Design review of a minibinder against the DNA mismatch repair protein Vsr

The starting design was a helical minibinder of 63 residues that rested its second and third helices against the bacterial DNA mismatch repair protein Vsr. All structures and binding outcomes described here were computed rather than measured.

Target sequence: MRSQARSDTAPELELRRELHRRGLRYRVGLRVPGRPRRTIDIAFPARKVAVFVDGCFWHRCPVHSVPAKNNASWWAAKLDGNVARDAETSAVLESDGWLVLRVWEHEPVRTAAERVSAAWAERG

Starting design: PLSADQSLARLDRRLREEKPSVAEAEAMADRVLDAFVDSPERQRVAREVFRIMQAYSERRAAQ

On binder helix 2, Glu26, Ala29, Asp30 and Leu33 gathered around target Trp74, and Asp30 formed a salt bridge with target Lys78. On helix 3, Gln43 hydrogen-bonded to the target backbone at Val53 and Gly55, while Ala46, Val49 and Phe50 covered the target's aromatic Phe57, Trp58 and Trp75.

The first candidate introduced Asp30 to Ser and Gln54 to Asp, which improved predicted affinity over the start. On helix 2, Ser30 exchanged the salt bridge for hydrogen bonds to target Trp74 and Lys78. On helix 3, Asp54 hydrogen-bonded to target Asn70, in a loop the glutamine had only grazed. Shorter polar side chains may have fitted better, though neither mutation could be credited alone. This candidate became the reference, the best design so far and the basis for further mutations.

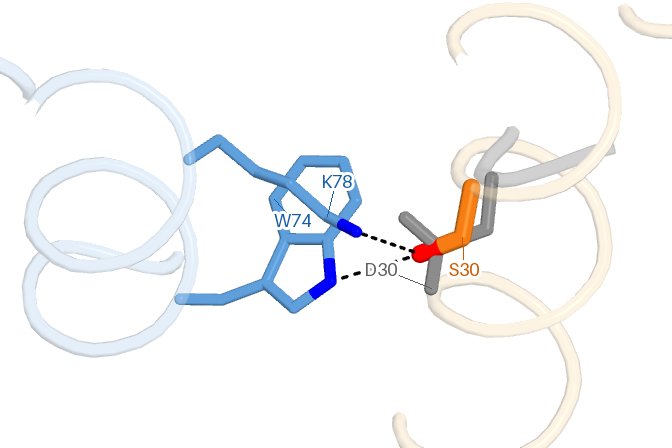
Asp30 to Ser beside target Trp74 and Lys78, with the old side chain gray, the new one orange and target residues blue. Only one of the repeated predictions is pictured each time, with dashes for its possible hydrogen bonds; a bond that most other predictions lack is treated as absent in the text.

With Glu41 to Tyr present, the binder's modelled hold stayed about the same. The glutamate, on helix 3, had no steady partner, whereas the tyrosine lay against target Arg6. The added contact brought no evident benefit, and the reference kept Glu41.

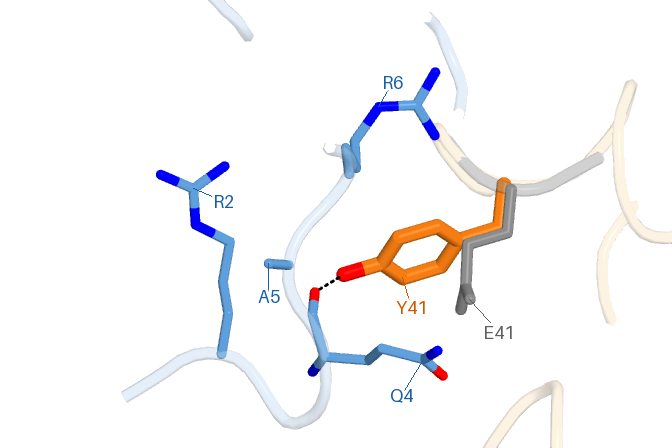
Glu41 to Tyr, with target Arg2, Gln4, Ala5 and Arg6.

Against the reference, Asp54 to Asn was predicted to roughly tie on binding. Acid and amide both hydrogen-bonded from helix 3 to target Asn70, suggesting that the negative charge was dispensable. Asp54 stayed in the binder.

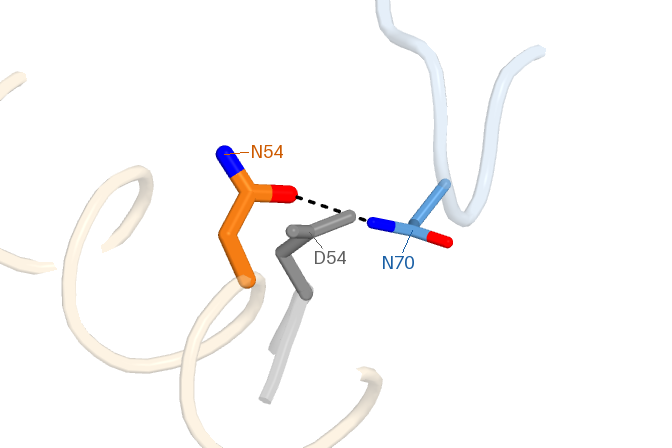
Binder Asp54 to Asn, with target Asn70.

When the binder carried Glu26 to Met and Ala29 to Phe, its computed affinity fell. On helix 2, Met26 lay against target Asn71 and Trp74 without the glutamate's hydrogen bond to Asn71, and Phe29 only brushed the Trp74 ring on which alanine had rested. Hydrogen bonds to target Trp74 and Asn70 also disappeared, despite new contacts elsewhere. The bulky phenylalanine may have shifted the binder, but it was never tested alone. Neither mutation was kept.

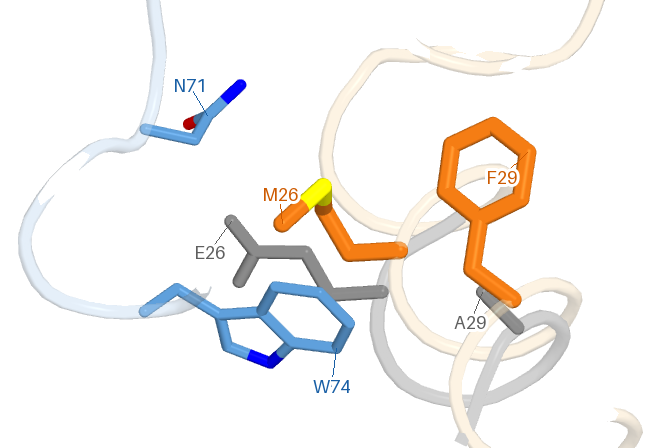
Glu26 to Met and Ala29 to Phe, with target Asn71 and Trp74.

Introduced together into helix 3, Gln43 to His and Phe50 to Asp compromised predicted affinity. His43 kept the backbone hydrogen bond to target Gly55 and bonded to target His59, but lost the bond to Val53. Asp50 hydrogen-bonded to target Trp75 and stayed against Phe57, but no longer reached Ala68. Placing a charge among aromatic rings was a plausible cost, although the histidine may have contributed. The reference stood.

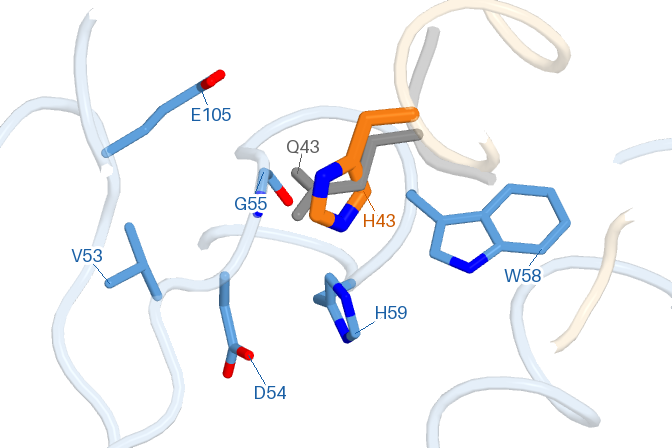
Gln43 to His, with target Val53, Gly55, Trp58 and His59.

With Met53 to Ser and Glu58 to Tyr in helix 3, the binder's hold was expected to loosen. Position 53 made only glancing contact in either form. Tyr58 leaned on target Lys69 in place of the glutamate's hydrogen bond to Asn70. Binder Asp54 gained contacts along that loop, but Ala29, Ser30 and Leu33 all lost contacts with target Trp74, so the binder may have tilted at the expense of helix 2. Both mutations were dropped.

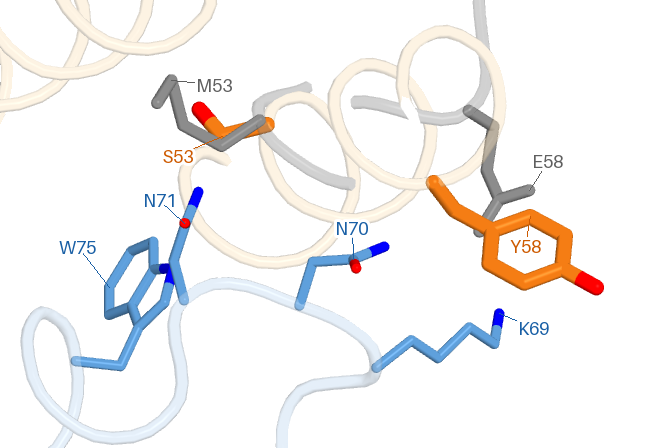
Glu58 to Tyr and Met53 to Ser, with target Lys69, Asn70, Asn71 and Trp75.

Compared with the reference, Glu26 to Ile with Arg42 to Glu lost heavily on predicted binding. The candidate could not be placed reliably on the target, leaving no new contacts to interpret. Previously, Glu26 on helix 2 had met target Asn71 and Trp74, and Arg42 on helix 3 had lain against target Trp58, near the like charge of Arg85. Reversing the charge might have eased that repulsion, but any such benefit was outweighed, and the pair was discarded.

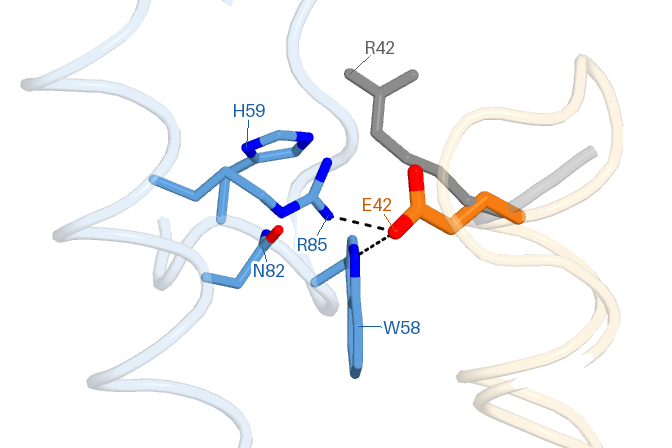
Arg42 to Glu, with target Trp58, His59, Asn82 and Arg85.

When the binder carried Phe50 to Val, its predicted affinity fell sharply. No dependable bound structure emerged. The phenylalanine had reached from helix 3 to target Phe57, Ala68 and Trp75, and a short, branched valine probably could not fill that space despite being hydrophobic. Phe50 was retained.

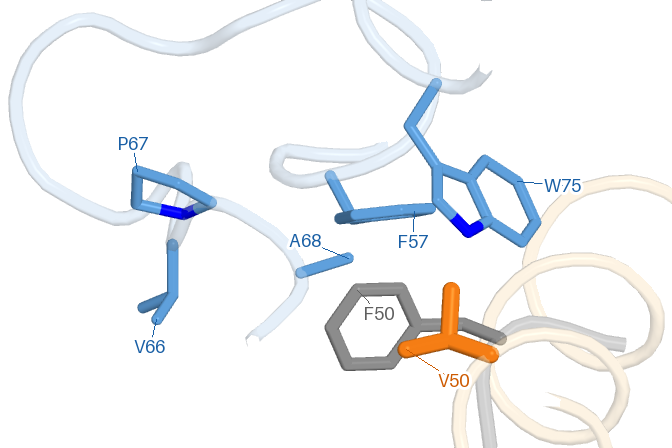
Phe50 to Val, with target Phe57, Ala68 and Trp75.

Placed in helix 3, Gln43 to Tyr and Arg47 to Tyr gave a weaker computed affinity. Tyr43 spread over target Asp54, Gly55, Trp58 and His59 and hydrogen-bonded to the histidine, but gave up the glutamine's backbone bonds. Tyr47 settled against target Phe57, which the arginine had scarcely reached. The extra packing may not have repaid the lost polar contacts, though either mutation could have been responsible. The reference was unchanged.

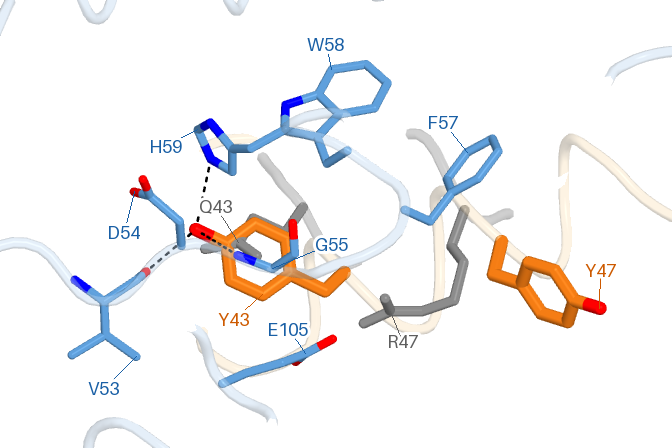
Gln43 to Tyr and Arg47 to Tyr, with target Val53, Gly55, Phe57, Trp58 and His59.

With Glu26 to Tyr and Gln43 to Tyr present, the modelled hold was about level with the reference. Tyr26 traded the hydrogen bond to target Asn71 for packing against Asn71, Trp74 and Trp75, and Tyr43 again replaced backbone bonds with broader packing. Elsewhere, binder Asp34 gained a salt bridge to target Lys78, while binder Ser30 and Ser57 lost hydrogen bonds. Gains and losses may have cancelled, and neither mutation was carried forward.

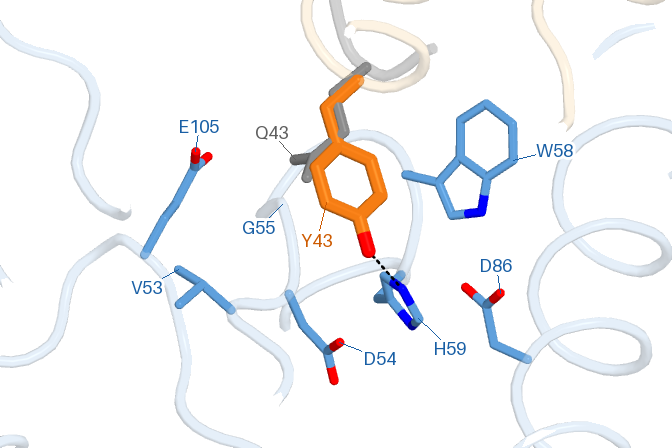
Gln43 to Tyr, with target Asp54, Gly55, Trp58 and His59.

Against the reference, Ala46 to Phe was predicted to win on binding. From helix 3, alanine had touched target Phe57 and Trp58. The phenylalanine kept those contacts and extended to target Trp75, Lys78 and Leu79, presumably burying more nonpolar surface, although binder Val49 lost contact with Trp75. This candidate became the reference.

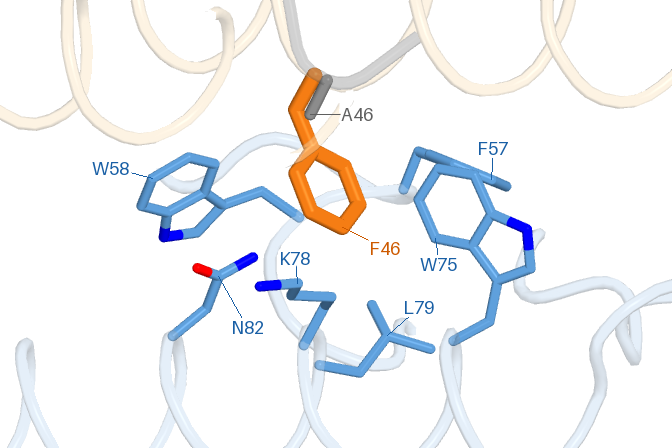
Ala46 to Phe, with target Phe57, Trp58, Trp75, Lys78 and Leu79.

Once the binder also carried Glu26 to Leu, its computed affinity rose. Leu26, on helix 2, rested against target Asn71 and Trp74 without the former hydrogen bond to Asn71, and binder Ala29 lost contact with Trp74. The tryptophan ring probably favored a nonpolar neighbor over a charged one. Leu26 joined the reference.

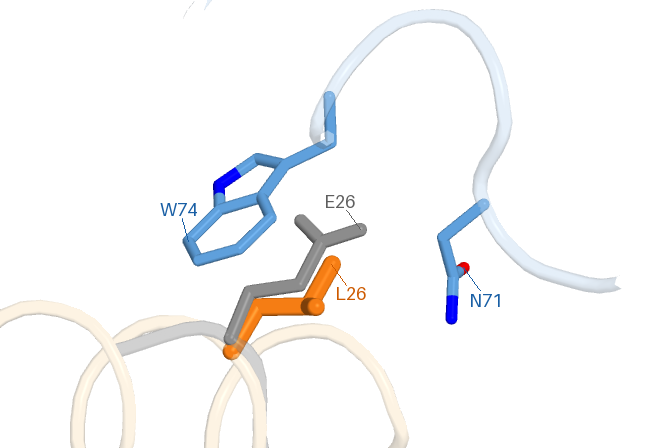
Glu26 to Leu, with target Asn71 and Trp74.

Introduced alone, Gln43 to Met reduced predicted affinity. Methionine preserved the contact from helix 3 to target Trp58 but lacked the amide that had bonded to the backbone of target Val53 and Gly55. Since the side chains are similar in size, those bonds were the likely difference. The reference kept Gln43.

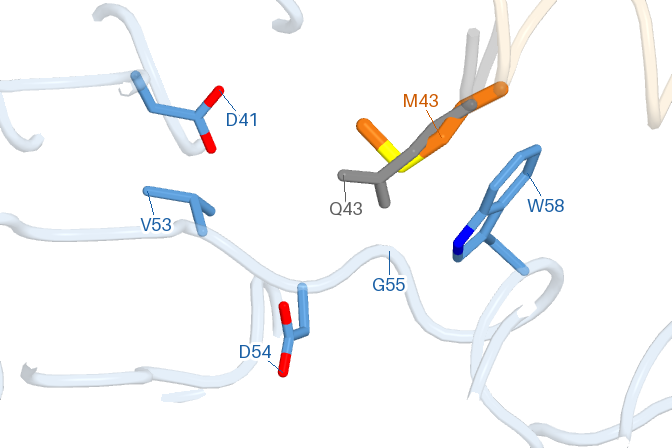
Gln43 to Met, with target Val53, Gly55 and Trp58.

With Gln43 to Asn and Phe46 to Ala both in helix 3, the binder's hold was predicted to tighten. The shorter amide kept the backbone bonds to target Val53 and Gly55 and added a hydrogen bond to His59. Ala46 fell back to touching target Phe57 and Trp58, while binder Leu33 gained contact with target Trp58 and Trp75. The smaller pair may have let the helices seat more closely. Phenylalanine had beaten alanine alongside Gln43, so this did not show that alanine was better in itself. Both mutations entered the reference.

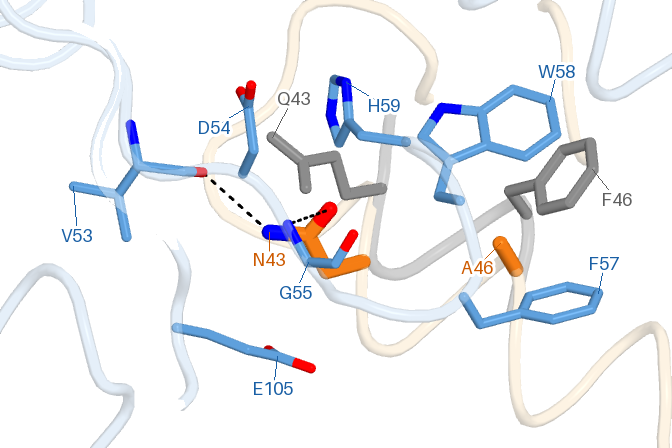
Gln43 to Asn and Phe46 to Ala, with target Val53, Gly55, Phe57, Trp58 and His59.

Set against that reference, Asp5 to Ile lost on predicted binding. The aspartate, on helix 1, had only skimmed target Arg6, and isoleucine found no lasting contact. Binder Arg42 lost its hydrogen bonds to target His59 and the Val53 backbone, a distant effect that the contacts at position 5 did not explain. Asp5 stayed.

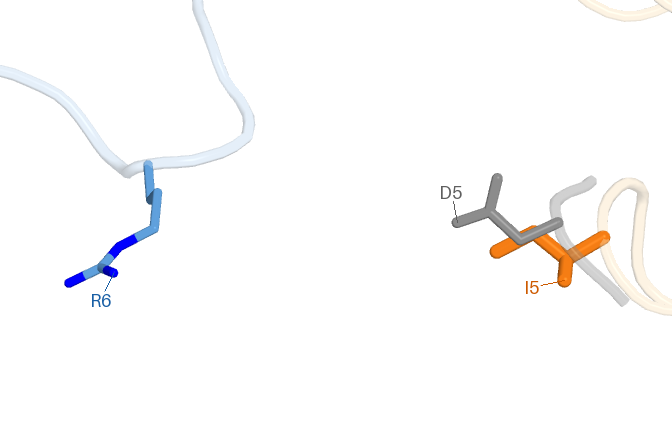
Asp5 to Ile, with target Arg6.

When the binder carried Val49 to Phe and Asp54 to Asn, its expected affinity fell steeply. No trustworthy bound arrangement was found. In the reference, these helix 3 residues had met target Trp75 and Asn70, respectively. Because Asn54 alone had been neutral in an earlier reference, crowding by the larger Phe49 was the likelier cause. Neither mutation was adopted.

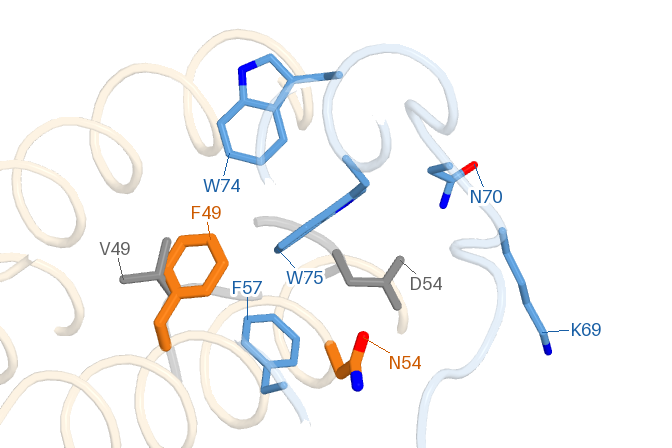
Val49 to Phe and Asp54 to Asn, with target Phe57, Asn70, Trp74 and Trp75.

The best design overall differed from the start by Glu26 to Leu, Asp30 to Ser, Gln43 to Asn and Gln54 to Asp. It was predicted to bind far better than the start, and its interface was modelled with confidence.

Final design: PLSADQSLARLDRRLREEKPSVAEALAMASRVLDAFVDSPERNRVAREVFRIMDAYSERRAAQ

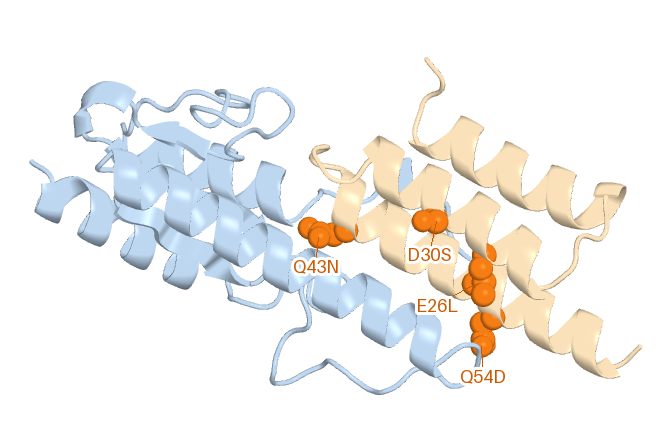
The final complex, with the target pale blue, the binder pale orange and the side chains that differ from the start as orange spheres.

Overall, the predictions favored nonpolar cover for the target's Phe57, Trp58, Trp74 and Trp75, supplied by binder Leu26, Leu33, Ala46, Val49 and the large aromatic Phe50. Position 46 benefited from phenylalanine alongside Gln43, but alanine paired with Asn43 did better still. At position 43 they favored an amide able to bond to the target backbone at Val53 and Gly55. Polar residues completed the best interface: binder Ser30 and Asp34 met target Lys78, binder Asp54, Ser57 and Glu58 met the target loop from Lys69 to Asn71, and binder Asp38, Arg42 and Arg47 formed salt bridges with target Arg85, Asp41 and Glu105, respectively.

The predictions argued directly against valine at binder position 50, methionine at 43 and isoleucine at 5. Less certainly, because those mutations came in pairs, they disfavored bulky rings at 29 and 49 and acidic side chains at 42 and 50.